Scientist: The target is a DsrE family protein from Pseudomonadota, possibly a single domain of it: MEMLFVISTDQGGEILAPLAHACIRKGIMWGCFFTNDGVRLLADSSIRSLMDAAKPALACEHSWQRFMAGESCPVELGSQTSHSALLASAARVVTI

The starting minibinder is: SNVEKWEKLLDKLEKKGIVSRKALKRFRKWIRERGERGESPAVRAVLNLVANVYPDEAEIWEEVIEILL

Structure prediction before any mutation:
Amino acid sequence: MEMLFVISTDQGGEILAPLAHACIRKGIMWGCFFTNDGVRLLADSSIRSLMDAAKPALACEHSWQRFMAGESCPVELGSQTSHSALLASAARVVTI
Amino acid sequence: SNVEKWEKLLDKLEKKGIVSRKALKRFRKWIRERGERGESPAVRAVLNLVANVYPDEAEIWEEVIEILL
């Protein structure tokens, strides 16, 4: 994985979408990890659809329960261990 | 350096004529002071500028990705 986007706020959707599309156009391998309030962005259908192209897309299990309880998560739920593994595998990390 | 790459991006934005040279001077200053990392406040300010003023400029976003890599 070349680029990992860590989405930690609910304010970054307008940045995430065009960055992810740029990665797709350039053939850059990218993934996402949603944590804290950032999990709220997965309520947006355009963000959900975009995650189909991520390799991978994960959401923090604890954050999901905190902010999105009762909702079905559209991406894989991961632990702190899953987050650490993604960080270790990424050439670059950008927090949004 | 990443600072030089960000300043070249800001030059390109200035040439498009939508954002004033004076407004871009603040972004240049922030980049020079804090702009070595993709998660810095200066870089986030430039990303927000591009998202708010140039949201559909695919070439600009591709250059942004190249700088972040």

Colleague: Nothing here is measured; every structure and every effect on binding is a model's prediction.

Scientist: What impact do the binder mutations Glu36Ala and Asn48Arg have on binding strength?

Colleague: Predicted strength increases, and this variant becomes the incumbent. Loop position 36 has no lasting target contact either way. In helix 3, Asn48 only grazes target Ile15, whereas the longer, positive arginine rests against it, hydrogen-bonds to the Gln11 backbone and forms a salt bridge with Glu14. Binder Gly38 and Arg44 also gain hydrogen bonds to target Thr95. These contacts may help, though neither mutation is isolated.

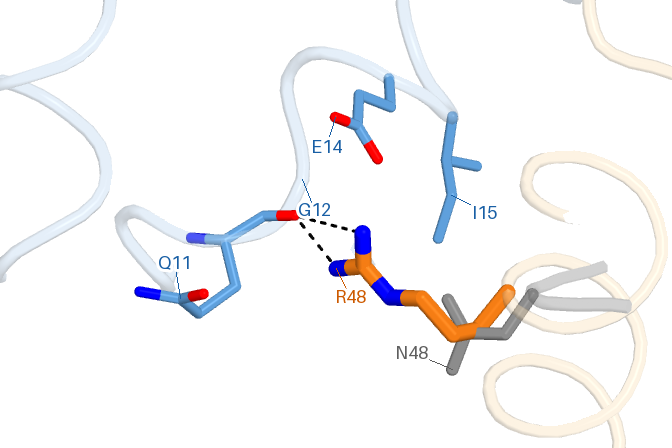
Asn48Arg near Gln11, Glu14 and Ile15, with the old side chain gray, the new one orange and target residues blue. Dashes in these pictures mark polar contacts in a single prediction; the text counts only contacts that most of the models share.

Scientist: Briefly, Ala51Gly with Ala58Glu?

Colleague: Little predicted effect, so the incumbent stays. Glu58, in helix 4, keeps alanine's backbone hydrogen bond to target Arg25 and adds packing and a salt bridge there. In helix 3, Gly51 gives up most of alanine's contact with target Glu14. Gain and loss may cancel.

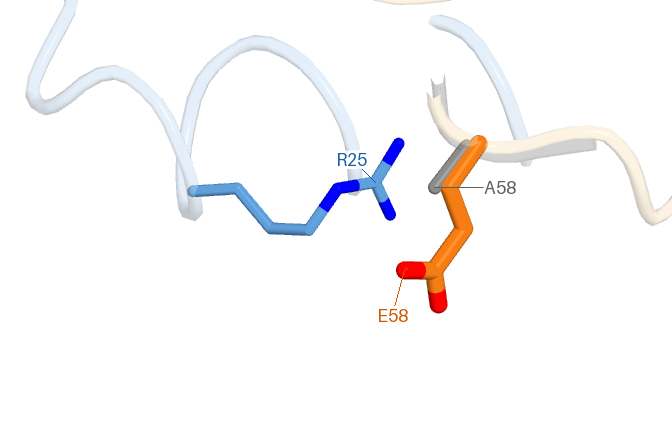
Ala58Glu beside target Arg25.

Scientist: Do Glu39Leu and Leu69Phe reduce the binder's hold?

Colleague: Yes, the predicted hold is greatly reduced. Loop residue 39 moves from target Val93 and Thr95 to Val94 and Ile96, and neighboring Gly38 loses its backbone bond to Thr95. At the binder's tip, Phe69 trades target Ile28 for Glu2 and Arg92. Greasy leucine may pull the loop out of position along the target's strand.

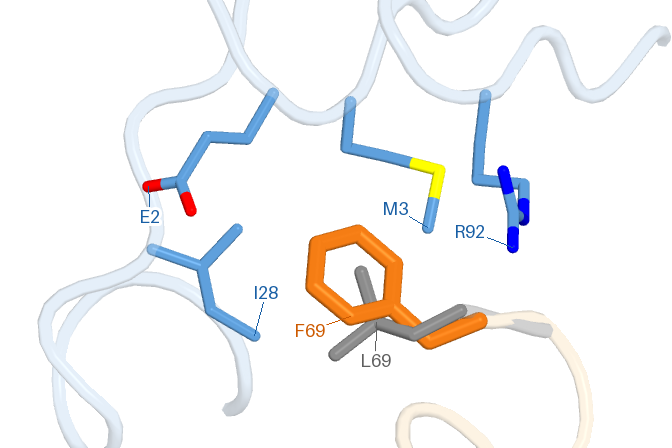
Leu69Phe among target Glu2, Met3, Ile28 and Arg92.

Scientist: What do Ala51Arg and Glu66Trp do to the strength of the complex?

Colleague: They weaken it sharply in the model. Ala51 lies against target Glu14, and Glu66, in helix 4, forms a salt bridge with target Lys26. Neither replacement keeps a stable contact, the binder shifts, and its hydrogen bonds to Thr95 go. Bulk may be unwelcome at either site.

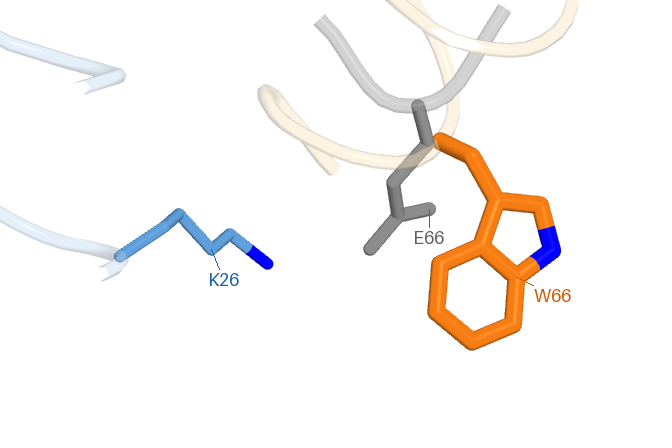
Glu66Trp near target Lys26.

Scientist: How do Glu39Leu and Arg44Lys affect binding strength?

Colleague: Predicted strength decreases. Leu39 again moves to target Val94, and Gly38 again loses its bond. Lys44, in helix 3, keeps arginine's contact with target Ile96 but hydrogen-bonds to the backbone of Thr95 instead of its side chain. The recurring loop displacement casts suspicion on leucine.

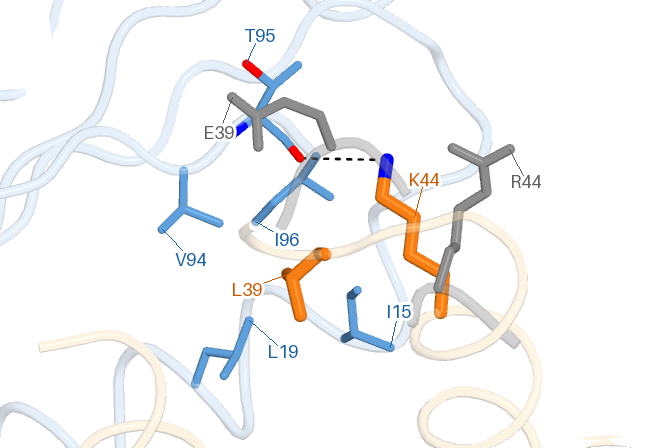
Glu39Leu and Arg44Lys near target Val94, Thr95 and Ile96, with the old binder laid onto the new pose.

Scientist: And Gly38Ser with Trp61Glu?

Colleague: They badly impair predicted binding. Ser38 bonds to the target's Val93 backbone, replacing glycine's link to Thr95. In helix 4, Trp61 covers target Pro18 and Leu19, while glutamate reaches only Pro18. A charged group probably makes a poor cover for this hydrophobic patch, though the loop change may matter too.

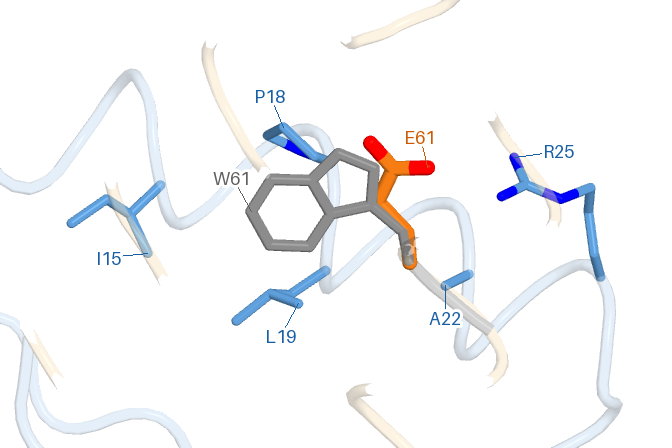
Trp61Glu near target Pro18 and Leu19.

Scientist: Do Leu47Ile and Glu66Pro loosen the hold?

Colleague: Yes, the modelled hold is reduced. Ile47, in helix 3, meets target Ile15 as leucine does. Pro66 still touches target Lys26 but cannot form the salt bridge, and binder Ala58 loses its backbone bond to Arg25. Proline may also distort helix 4.

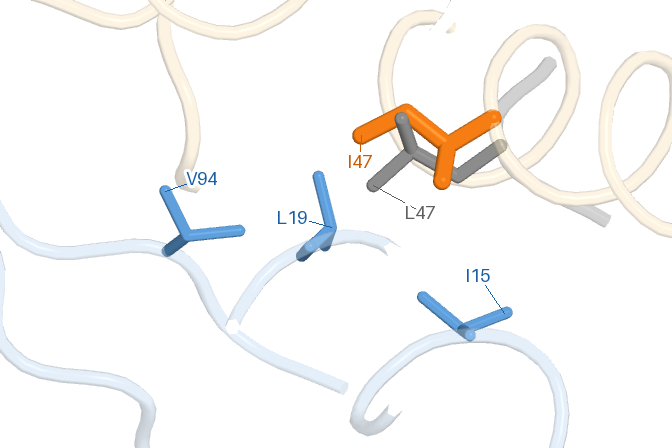
Leu47Ile near target Ile15, Leu19 and Val94.

Scientist: What do Glu39Gln and Arg48Lys do to the complex?

Colleague: Nothing notable is predicted. Gln39 preserves the contacts with target Val93 and Thr95, suggesting that charge is unnecessary there. Lys48 only brushes target Glu14 and Ile15, losing arginine's hydrogen bond and salt bridge. Those bonds therefore look dispensable, at least in this pairing.

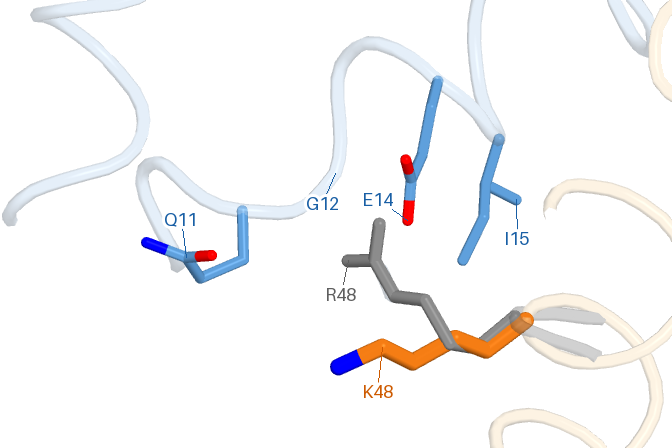
Arg48Lys near target Gln11, Glu14 and Ile15.

Scientist: What is the impact of Ala58Lys and Leu69Phe?

Colleague: Computed binding strength decreases. Lys58 keeps the backbone bond to target Arg25 and leans against it, bringing like charges together. Phe69 again leaves target Ile28 for Glu2 and Arg92. Either repulsion or the ring's fit could be responsible.

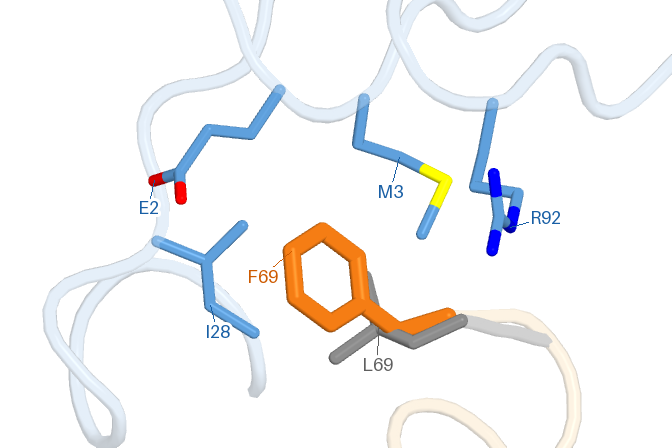
Leu69Phe beside target Glu2, Met3, Ile28 and Arg92.

Scientist: Briefly, Ala58Pro with Glu62Gln?

Colleague: No real effect on predicted binding. Pro58 rests against target Arg25 without the backbone bond. Gln62, in helix 4, keeps touching target Lys26 but loses glutamate's salt bridge to Arg25. Apparently neither polar link is essential.

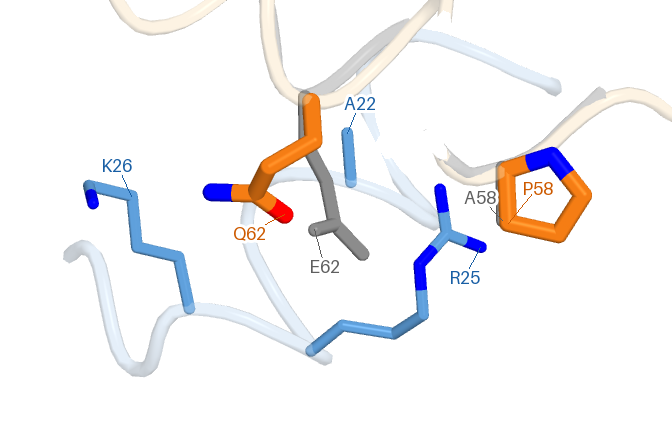
Ala58Pro and Glu62Gln near target Ala22, Arg25 and Lys26.

Scientist: Is the hold reduced by Arg44Ala and Leu47Ala?

Colleague: Yes, by a large margin in the prediction. Ala44 cannot reach target Thr95 or Ile96, and Gly38's bond to Thr95 disappears too. Ala47 still touches target Ile15, with less side chain to offer. Trimming both probably leaves helix 3 poorly supported.

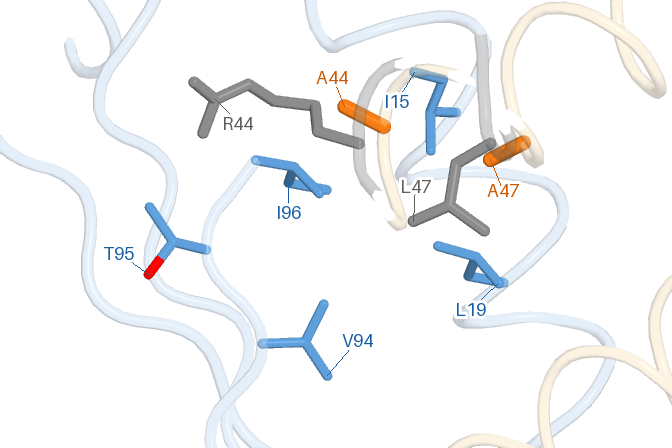
Arg44Ala and Leu47Ala near target Ile15, Thr95 and Ile96.

Scientist: What do Glu39Ala and Glu62Phe do to the strength of the complex?

Colleague: They are predicted to weaken it. Ala39 retains little contact with target Val93 and Thr95. Phe62 spreads over target Ala22, Arg25 and Lys26, but the salt bridge goes, as does Ala58's backbone bond. The glutamine variant tolerates those last losses, so ring bulk or the shortened residue 39 seems a likelier cause.

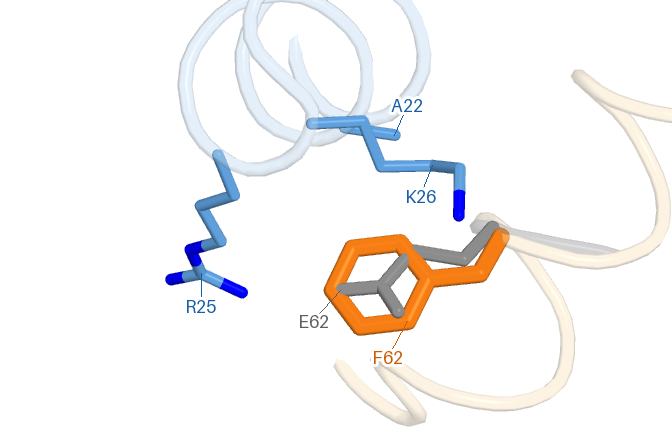
Glu62Phe near target Ala22, Arg25 and Lys26.

Scientist: How does binding strength respond to Glu62Phe with Leu68Ile?

Colleague: It decreases in the model. Near the end of helix 4, Ile68 keeps leucine's contact with target Val94 and adds Met3 and Arg92. Phe62 sits as before, while binder Ile65 loses target Cys23 and Glu66 packs less against Lys26. Phenylalanine is the shared suspect, though never isolated.

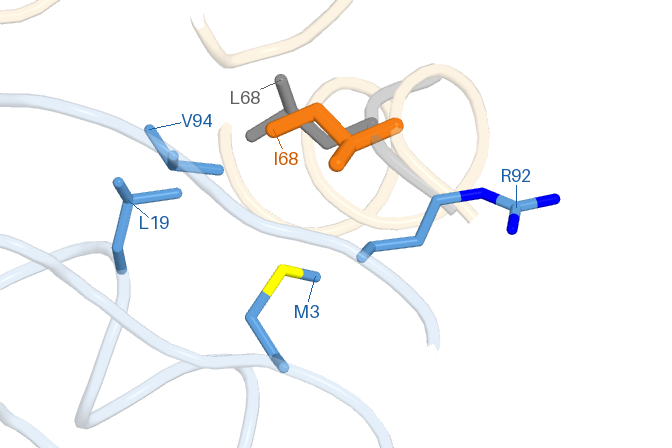
Leu68Ile among target Met3, Arg92 and Val94.

Scientist: And Arg44Ala with Trp61Leu?

Colleague: They severely impair predicted binding. Ala44 again loses target Thr95 and Ile96. Leu61 touches target Pro18 but, unlike tryptophan, misses Leu19. That patch may need a broad side chain as well as a hydrophobic one, although Ala44 could account for the drop.

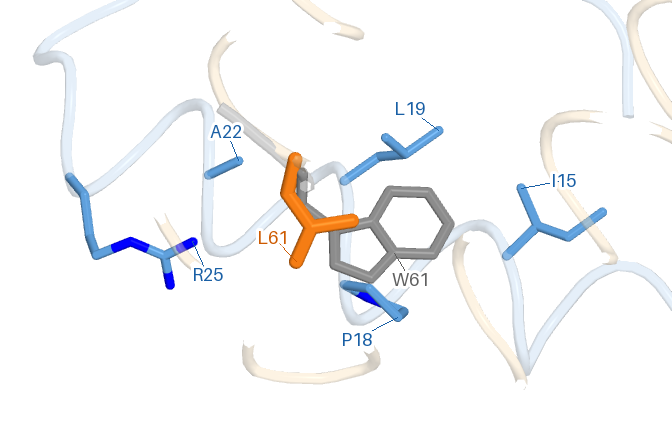
Trp61Leu near target Pro18 and Leu19.

Scientist: Do Ile65Tyr and Glu66Asp reduce the hold?

Colleague: Yes, the expected hold is much poorer. In helix 4, Ile65 nestles against target Leu19 and Cys23. Tyrosine leaves Leu19 and extends to Met3, Ala22, Lys26 and Ile28, while binder Arg44 and Ala58 lose their hydrogen bonds. Asp66 preserves the Lys26 salt bridge, so I suspect the large ring crowds the interface.

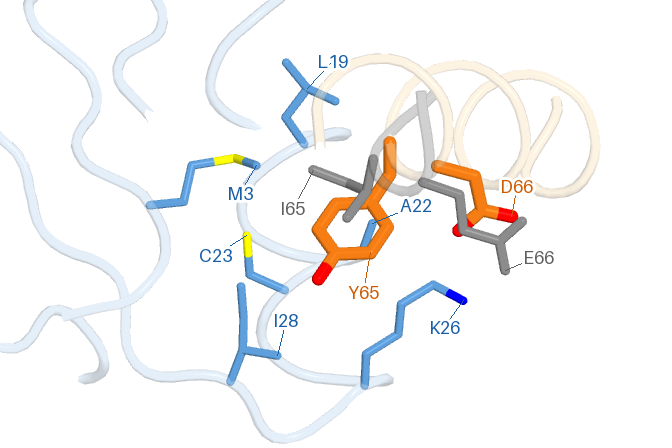
Ile65Tyr and Glu66Asp near target Leu19, Cys23, Lys26 and Ile28.

Scientist: What do Pro55Arg and Ala58Glu do to the complex?

Colleague: They strengthen it in the prediction, making this variant the incumbent. Loop residue Pro55 skims target Pro18, and arginine makes no lasting contact. Glu58 again adds packing and a salt bridge with target Arg25. That charge pairing plausibly helps, but it brings no net gain alongside Gly51, and Arg55 may contribute in ways the contacts don't show.

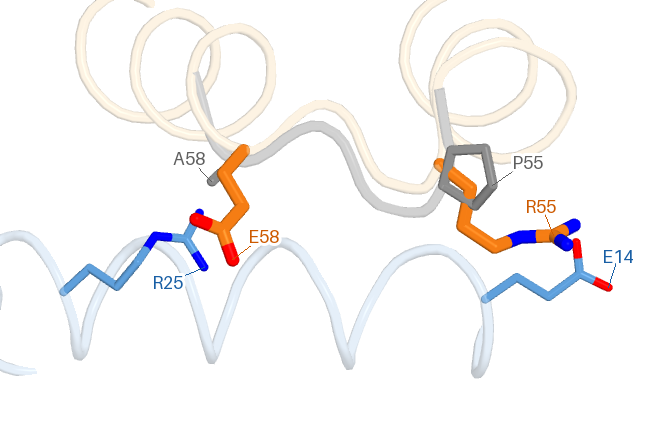
Pro55Arg and Ala58Glu with target Glu14 and Arg25.

Scientist: What impact do Glu39Thr and Glu62Asp have?

Colleague: Predicted strength is essentially unaffected. Thr39 keeps the contacts with target Val93 and Thr95, and Asp62 still pairs with target Arg25 and touches Lys26. Shorter polar side chains appear sufficient at both sites.

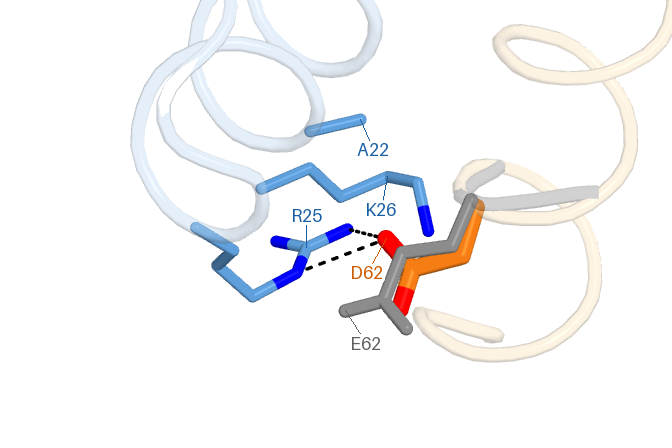
Glu62Asp near target Arg25 and Lys26.

Scientist: Briefly, Ala51Gly with Glu66Asp?

Colleague: No appreciable effect is predicted, so the incumbent stands. Gly51 largely releases target Glu14, and Arg48 loses its bonds to Gln11 and Glu14. Asp66 packs less against target Lys26 but keeps the salt bridge. This tolerance points further toward tyrosine as the trouble in the Ile65Tyr variant.

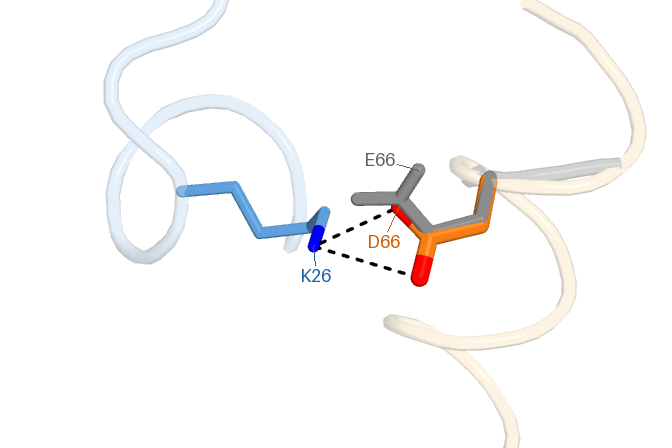
Glu66Asp beside target Lys26.

Scientist: Which design comes out best overall?

Colleague: The one carrying Glu36Ala, Asn48Arg, Pro55Arg and Ala58Glu, which has a confidently modelled interface and is predicted to bind far better than the start: SNVEKWEKLLDKLEKKGIVSRKALKRFRKWIRERGARGESPAVRAVLRLVANVYRDEEEIWEEVIEILL

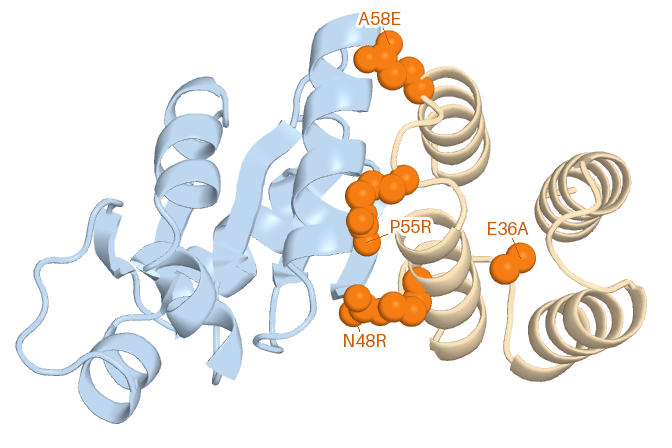
The final complex, with the target pale blue, the binder pale orange and side chains that differ from the start as orange spheres.

Scientist: So what does this target want from a binder?

Colleague: The predictions favor a well-fitted hydrophobic center: broad Trp61 over target Pro18 and Leu19, compact Ile65 against Leu19 and Cys23, and leucines at 47, 68 and 69 against target Ile15, Val94, and Met3 and Ile28, respectively. Along the target's strand, they favor Gly38 and Arg44 bonding to Thr95, with a polar residue at 39.

Around that center, acidic residues at 58, 62 and 66 suit target Arg25 and Lys26, though glutamine also serves at 62. Arg48 complements target Glu14 but seems replaceable, and small residues suit position 51.

Since the mutations come in pairs, individual blame remains an inference. Still, the predictions argue against shrinking Arg44 or Trp61, leucine at 39, lysine at 58, proline at 66, and bulky replacements at 51, 62, 65, 66 or 69, even when they touch more of the target.